# Reading an interface one mutation at a time: a minibinder on a cofactor biosynthesis protein

Our target is the dinitrogenase iron-molybdenum cofactor biosynthesis protein from Deferribacterales.

Target sequence: MKVLVTATSNNENSLMDPRFGRAKFWYISDLDKGKSYFIDNSKSESFEHGAGMQAAASALEEGVDVIVTGSVGPKAFDIIKRKGVQVFLGDSEKSVVDNLNDFKKNLLSEQK

Starting binder, 78 residues: SLEEILRRTRYVLRELRRMYERGELSERAEEAFRRLQRFVREVERAVASRGRGPGVESEEFLLARLNFYEFVLREARQ

The predicted pose of the binder on its target:
Amino acid sequence: MKVLVTATSNNENSLMDPRFGRAKFWYISDLDKGKSYFIDNSKSESFEHGAGMQAAASALEEGVDVIVTGSVGPKAFDIIKRKGVQVFLGDSEKSVVDNLNDFKKNLLSEQK
Amino acid sequence: SLEEILRRTRYVLRELRRMYERGELSERAEEAFRRLQRFVREVERAVASRGRGPGVESEEFLLARLNFYEFVLREARQ
């Protein structure tokens, strides 16, 4: 299972970024392999049109199974859901690692 | 247009294949190259069906996926 948490910066102490389409960084955790890494998504700010759509495409092509972020706009969410990827609503006042742990404990609400 | 998306997708595939054969791709870029081979077929099906039919994704979303692969190519060339 590969989990994406949108991040305000590129370290594990980063707060979760609630903006799915505009987050500069993604914290990626492969729970099966025990590997985590960051992706620099700063080019997402250059896509004024369809930032959510571009982020959805990039996340899907990265092969994530779960996205932990703020709410996702309906157009991008419809595509994510259709591809079998789940979205969970995290807390922007907590770090990406704390949000990942909350997901693992089933403490986060799923966007539907 | 879908035809333009296909042309651009085939260009990226050709360039990444060339780099792959030379051992010039990172592990992440190699994974993207393998997914791109499947994506090209999706774009070919979209062109053949004129963007219609079951399972055919919108031109907007196909373009977003193409943009991802063009970015992979640009990073690989740096």

Everything I describe, structures and outcomes alike, is computed, not measured: each effect comes from comparing how a structure prediction model rates the interface with and without the change.

## Along helix 3 of the binder

The first variant carries R65F and N67D, both on the binder's third helix. In the starting design, which is our working design for now, Arg65 forms a salt bridge with the target's Glu61 and lies against Ala57, with the like-charged Lys83 nearby. Asn67 hydrogen-bonds to the target's Gln54. Placed in the working design, the pair unfavorably shifts predicted binding, so neither is kept. The model offers no dependable placement for the new side chains. A likely factor is that phenylalanine has no charge to offer Glu61, but the two mutations are not separated here.

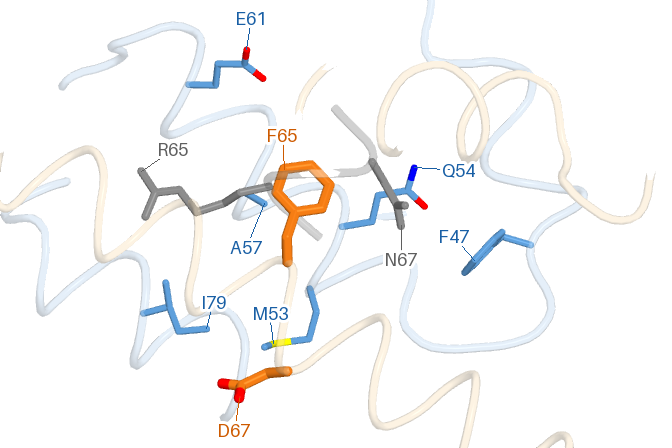
Close-up of R65F and N67D, with the old side chains in gray, the new ones in orange and target residues, including Gln54, Ala57 and Glu61, in blue. The close-ups each come from a single predicted structure, whose polar contacts are dashed; the discussion ignores those that don't recur across predictions.

Next, R65W with R74Y. We know Arg65's partners already. Arg74, near the end of the same helix, sits close to the target's Lys43, positive facing positive. With R65W and R74Y, the binder is predicted to hold the target less firmly, and the working design stays as it was. Again the new contacts can't be read with confidence. Tryptophan, like phenylalanine, cannot replace arginine's charge beside Glu61, which may be part of the loss; what R74Y contributes is unknown.

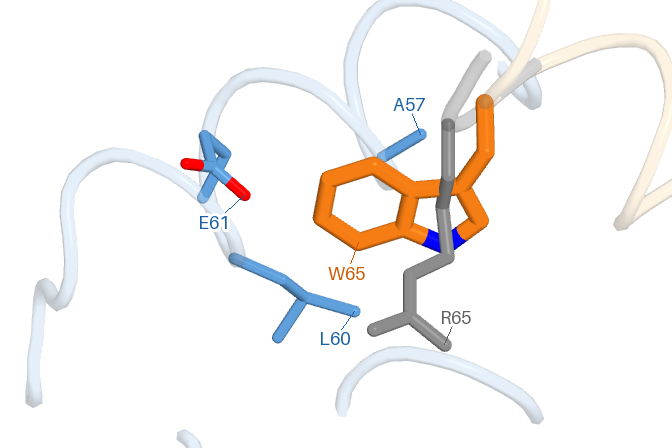
Close-up of R65W, with the target's Ala57, Leu60 and Glu61 drawn.

Now the greasy part of helix 3: F61Y together with A64Q. Phe61 lies against the target's Met53, Ala57, Leu60 and Ile79. Ala64 touches Met53 and Gln54, and its backbone hydrogen-bonds to Gln54. The F61Y, A64Q variant is predicted to bind the target worse, and we leave it behind. No trustworthy pose comes with it. My inference is that both changes bring extra polar bulk to a close-packed, largely hydrophobic area, though either one could dominate.

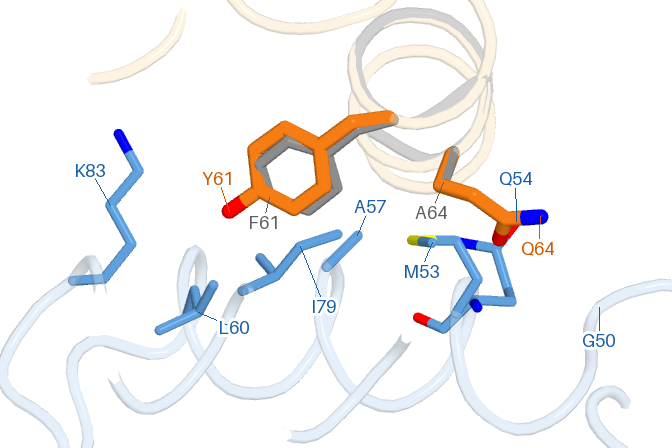
Close-up of F61Y and A64Q, laid onto the earlier design's pose, with target residues including Met53, Gln54, Ala57 and Leu60.

## Between helix 2 and helix 3

We move to helix 2 for R35E, paired with F71V back on helix 3. The side chain of Arg35 hydrogen-bonds to the backbone of the target's Glu61 and rests against that residue. Phe71 packs against Lys43. The modeled complex suggests that R35E with F71V, versus the working design, loosens binding, so both are dropped. The new side chains have no reliable position. Glutamate would put a negative charge near the acidic Glu61, a plausible cost, but F71V travels with it and shares the doubt.

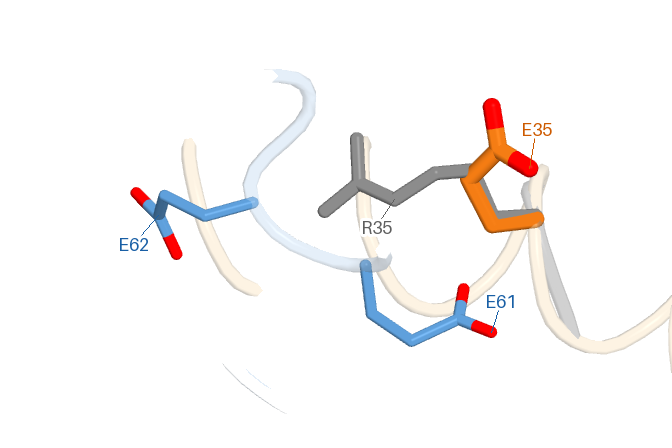
Close-up of R35E, laid onto the earlier design's pose, with the target's Glu61 and Glu62 drawn.

The next variant has F61L and Y69H, both on helix 3. Phe61 still has its four hydrophobic neighbors: Met53, Ala57, Leu60 and Ile79. Tyr69 hydrogen-bonds to the target's Glu61 and packs against it. Placed in the working design, this pair favorably shifts predicted binding, so both mutations are carried forward. Leu61 now touches only Met53 and Ile79, while His69 keeps both of Tyr69's interactions with Glu61. Over on helix 2, Arg35 gains a contact with the target's Gly63. These contacts don't really explain the gain, and we can't say which mutation brings it.

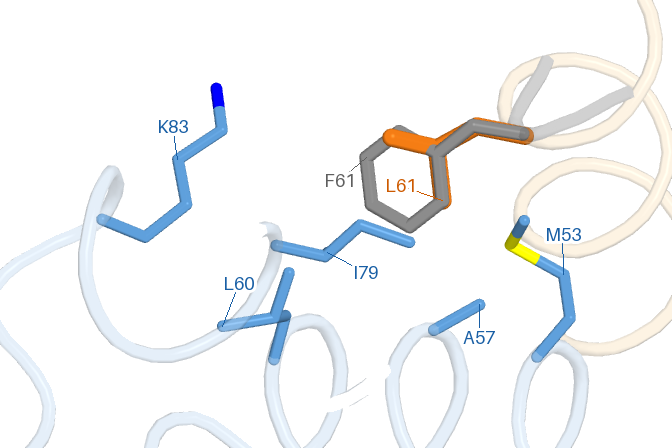
Close-up of F61L, with target residues including Met53, Ala57, Leu60 and Ile79.

On that new working design we try E57Q and R65E. Glu57, in the loop before helix 3, forms a salt bridge with the target's Lys83. Arg65 still pairs with Glu61. With E57Q and R65E, the binder is predicted to hold the target far less firmly, and the working design is unchanged. The model is unsure where the new residues go. The charges suggest a reason: glutamine gives up the charge that faces Lys83, and glutamate at 65 would meet Glu61 with the same sign. How the loss divides between them stays open.

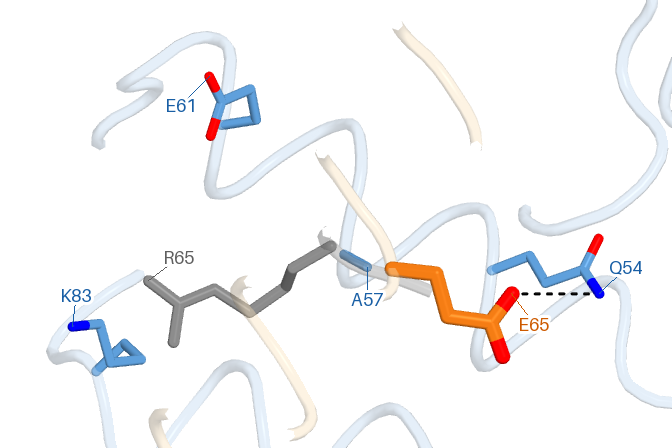
Close-up of R65E, with the target's Gln54, Ala57, Glu61 and Lys83 drawn.

Then a single mutation, S26D, in the loop leading into helix 2. Ser26 has no steady contact with the target. The S26D variant is predicted to bind the target about as well, and it is not carried forward. Asp26 finds no steady partner either, and Arg35 loses its touch on Gly63. A residue this remote from the target probably has little direct say in binding.

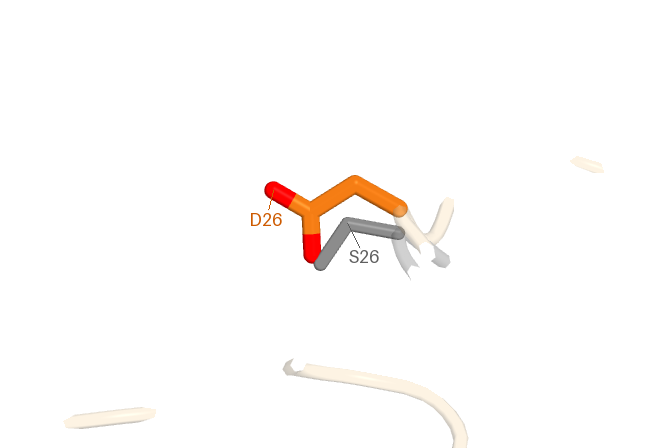
Close-up of S26D, where no target residue is close enough to be drawn.

## The Lys43 edge and the charged rim

S26D returns, now in the company of M19L and R74E. Met19 on helix 1 and Ser26 in its loop make no steady target contact. Arg74, at the far end of helix 3, has none in the working design either. The modeled complex suggests that the three together, versus the working design, tighten binding, and all three are carried forward. Glu74 now forms a salt bridge with the target's Lys43, while Leu19 and Asp26 still touch nothing steadily and Arg35 again lets go of Gly63. The new pairing of opposite charges is the likeliest source of the gain, but M19L has not been tested alone.

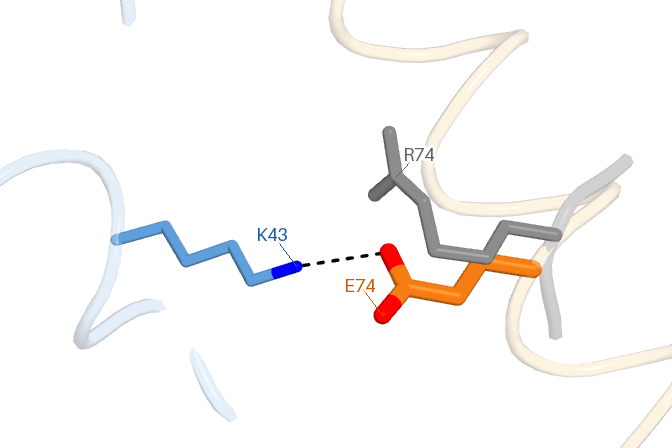
Close-up of R74E, with the target's Lys43 drawn.

Three mutations on helix 3 come next: E60Y, R65Q and F71P. Glu60 packs against the target's Met53, Arg65 holds its salt bridge with Glu61, and Phe71 lies on Lys43. Placed in the working design, they shift predicted binding strongly in the unfavorable direction, and all three are discarded. There is no clear pose to interpret. Proline tends to disrupt helices, so F71P is one suspect, but E60Y and R65Q remove charges too, and nothing here separates the three.

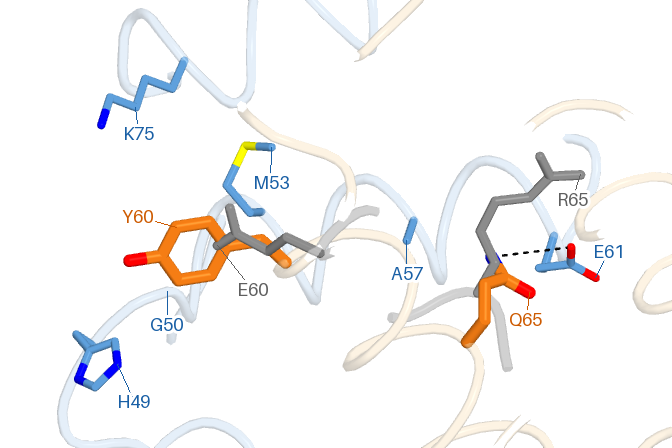
Close-up of R65Q and E60Y, with target residues including Met53, Ala57, Glu61 and Lys75.

The following variant makes three charged positions hydrophobic: E27W, E57W and R65L. Glu27 on helix 2 forms salt bridges with the target's Lys33 and Lys35. Glu57 pairs with Lys83, and Arg65 with Glu61. With all three changed, the binder is predicted to hold the target much less firmly, so the working design stands. The replacements have no settled arrangement at the interface. None of them can form the salt bridges that were there, which probably matters, though the blame can't be shared out.

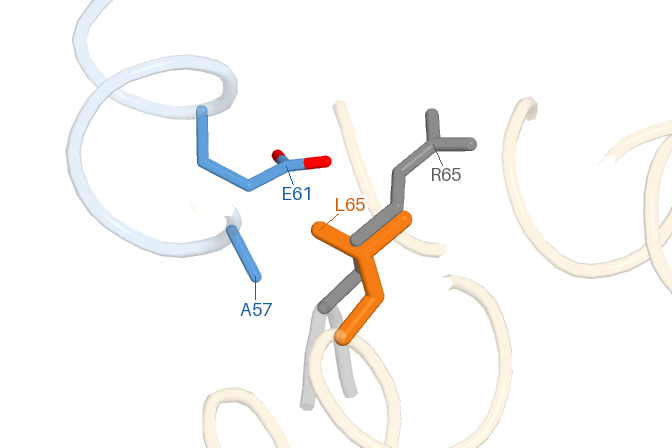
Close-up of R65L, with the target's Ala57 and Glu61 drawn.

Back to helix 2 with a lone mutation, R35W. The side chain of Arg35 hydrogen-bonds to the backbone of Glu61 and packs on that residue, despite having the target's positive Lys2 close by. The R35W variant is predicted to bind the target far worse, and Arg35 stays. We get no firm view of the tryptophan. Since this change stands alone, the loss belongs to position 35. A fair inference is that the site needs arginine's positive charge and polarity, which tryptophan lacks.

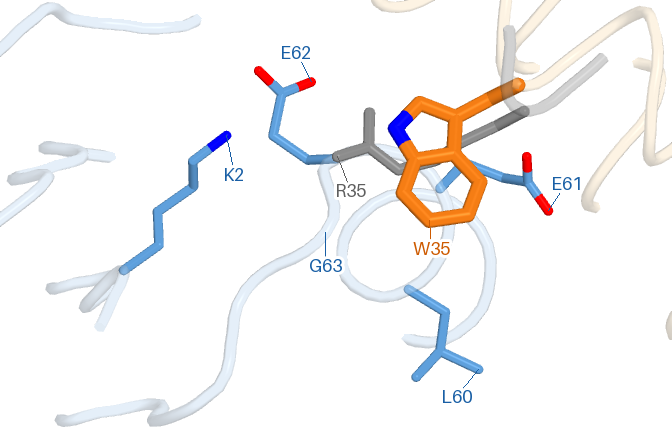
Close-up of R35W, with target residues including Lys2, Glu61, Glu62 and Gly63.

## The acids facing Lys83 and Lys75

Here is a small change of side-chain length: E57D, in the loop before helix 3. Glu57 holds a salt bridge with the target's Lys83. The modeled complex suggests that E57D, versus the working design, tightens binding, so Asp57 joins the working design. It keeps the salt bridge with Lys83. The contacts look the same before and after, so they don't tell us why the shorter acid is preferred; perhaps its length simply suits the site better.

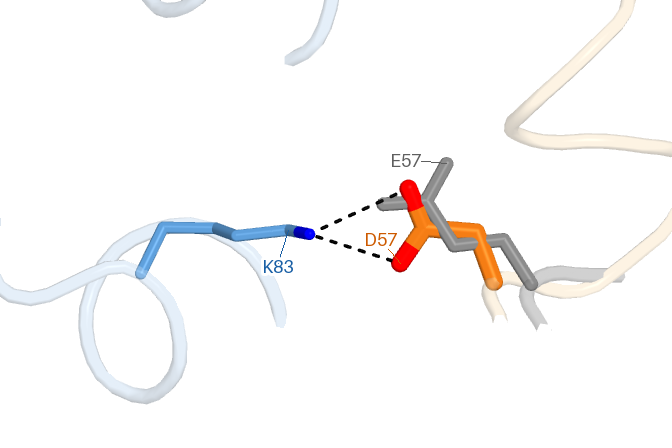
Close-up of E57D, with the target's Lys83 drawn.

The same shortening is tried on helix 2, as E42D. Glu42 makes only marginal contact with Lys83. Placed in the working design, E42D leaves predicted binding about where it was, and we don't carry it forward. Asp42 has no steady contact with the target, while Glu60 on helix 3 gains a salt bridge with the target's Lys75. The shorter side chain probably reaches less far, but there was little contact to lose.

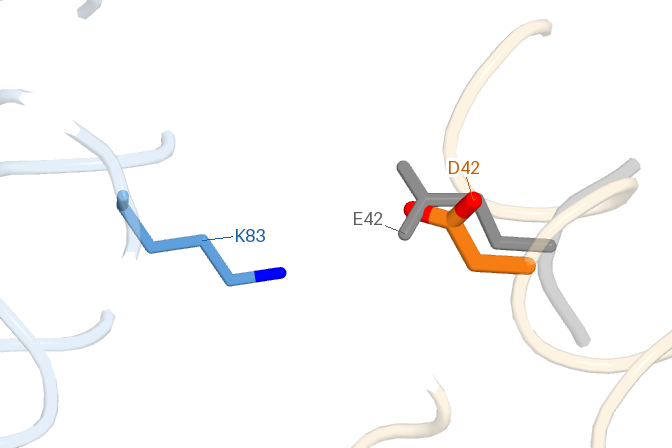
Close-up of E42D, with the target's Lys83 drawn.

Now D57Q and E60Y together. Asp57 is paired with Lys83, and Glu60 packs against Met53. With these two mutations, the binder is predicted to hold the target far less firmly, and both are rejected. The new side chains can't be placed with confidence. Glutamine is polar but uncharged, so it can't maintain a salt bridge with Lys83; that may account for some of the loss, with E60Y's portion unknown.

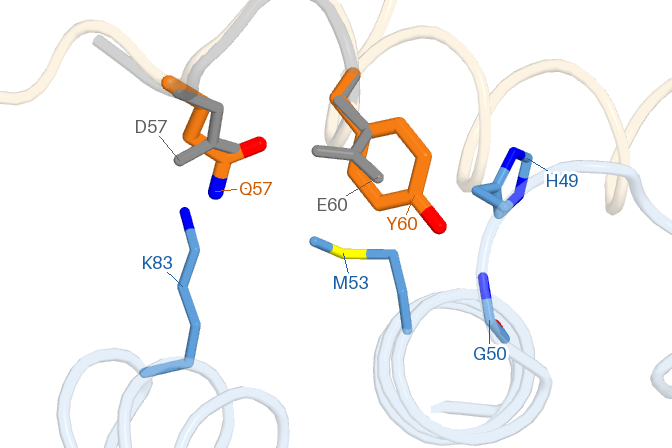
Close-up of E60Y and D57Q, laid onto the earlier design's pose, with target residues including Met53 and Lys83.

## Around Gln54 and the hydrophobic patch

We return to helix 3 for A64N on its own. Ala64 packs on the target's Gln54 and hydrogen-bonds to it through its backbone. The A64N variant is predicted to bind the target about as well, and the working design keeps its alanine. Asn64 preserves both interactions, though neighboring Leu61 loses contact with Met53. Because the hydrogen bond comes from the backbone, it can plausibly survive a change of side chain.

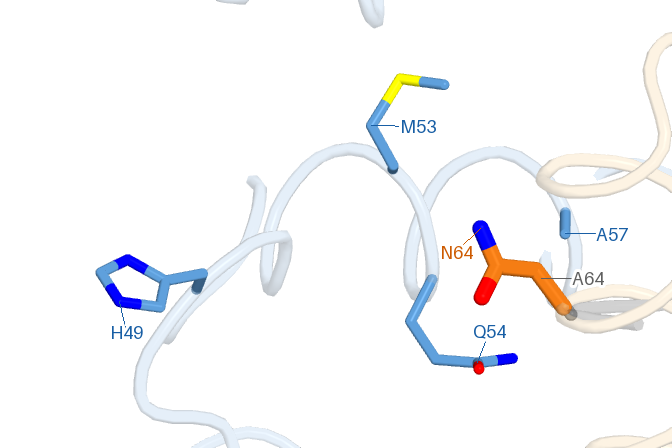
Close-up of A64N, with target residues including Met53, Gln54 and Ala57.

Another triple follows: D57V, E60Q and R65N. Asp57 pairs with Lys83, Glu60 rests on Met53, and Arg65 pairs with Glu61 while packing on Ala57. The modeled complex suggests that this set, versus the working design, greatly loosens binding, and none of it is retained. The model commits to no pose for the new residues. All three changes erase a charge, which fits the loss, but we can't rank them.

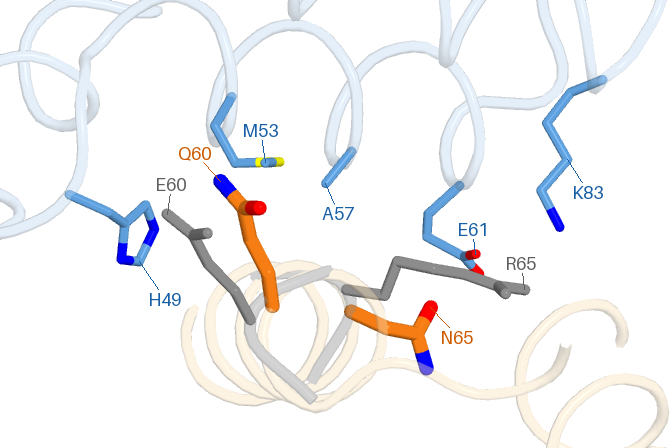
Close-up of R65N and E60Q, laid onto the earlier design's pose, with target residues including Met53, Ala57, Glu61 and Lys83.

Position 64 again, this time A64V alone. Ala64 still has its contact and its backbone hydrogen bond with Gln54. Placed in the working design, A64V causes a large unfavorable shift in predicted binding, so alanine remains. Where the valine ends up is unclear. Size alone is a poor explanation, since asparagine is about as big and is tolerated; valine's branching close to the backbone may be what this spot resists.

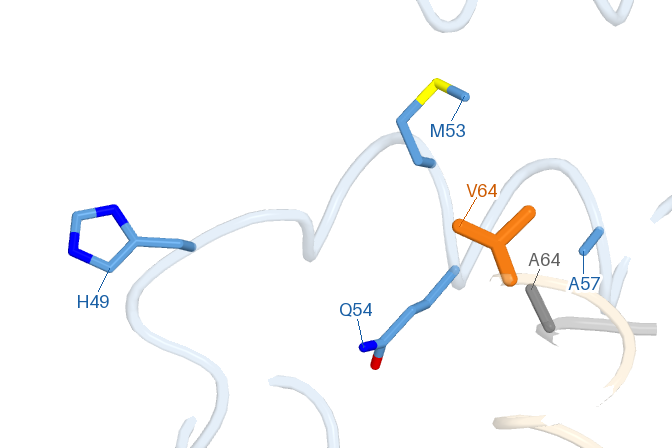
Close-up of A64V, with target residues including Met53, Gln54 and Ala57.

One position over, L61F puts a phenylalanine back where the starting design had one. In the working design, Leu61 packs on the target's Met53, Ala57 and Ile79. With L61F, the binder is predicted to hold the target more firmly, and the mutation is carried forward. Phe61 keeps those three contacts and adds Ala56 and Leu60, while Arg65 also comes to touch Leu60. The larger aromatic ring likely covers more of this hydrophobic patch.

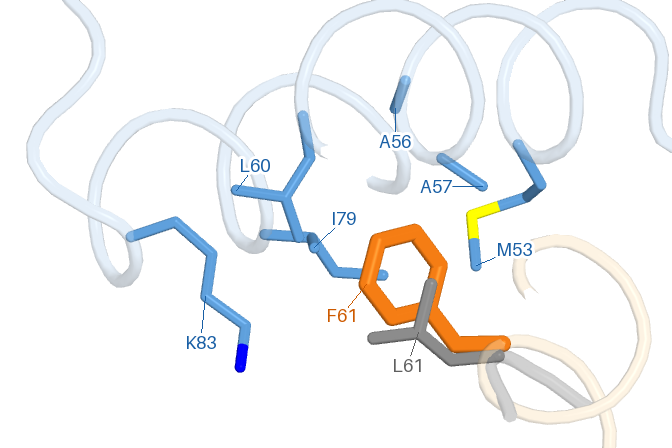
Close-up of L61F, with target residues including Met53, Ala56, Ala57, Leu60 and Ile79.

That variant is the overall best, predicted to bind far better than the starting design. It differs from the start by M19L, S26D, E57D, Y69H and R74E.

Best design: SLEEILRRTRYVLRELRRLYERGELDERAEEAFRRLQRFVREVERAVASRGRGPGVDSEEFLLARLNFHEFVLEEARQ

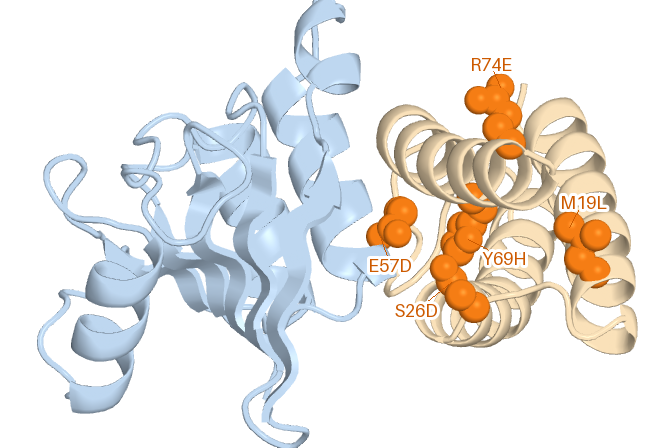
The whole final complex, with the target in pale blue, the binder in pale orange and the side chains that differ from the start as orange spheres.

## What this target wants from a binder

At the center, the predictions favor a large hydrophobic side chain at position 61, against the target's Met53, Ala56, Ala57, Leu60 and Ile79. Phenylalanine beats leucine in the direct comparison. Leucine arrived in an improved pair, so it is workable, and tyrosine was tried only alongside A64Q, in a losing pair. Next door, position 64 should stay small: alanine serves well, asparagine is tolerated, and valine is strongly disfavored.

Around that center, the predictions favor charges that complement the target's. Position 57 wants an acid for Lys83, with aspartate preferred over glutamate; every variant with an uncharged residue there lost heavily, though always with other mutations. Arg65 sits opposite Glu61, and all six replacements came in losing combinations, so keeping it is the cautious choice, not a proven need. The same caution covers Glu60, near Met53 and Lys75, and Glu27, facing Lys33 and Lys35.

On helix 2, Arg35 has firmer support, because tryptophan alone costs a great deal; avoid glutamate there too, with the reservation that it was tested in a pair. Near Lys43, an acid at position 74 looks better than arginine, since it gains a salt bridge, although it came with two other changes. Histidine at 69 keeps the contacts with Glu61, but its own effect is unresolved.

Away from the interface, expect less: S26D alone changes little. So the predictions favor a well-filled hydrophobic center, a slim neighbor at 64, acids facing the target's lysines and arginines facing Glu61. What to avoid is bulk branching at 64, and trading those rim charges for neutral or greasy side chains.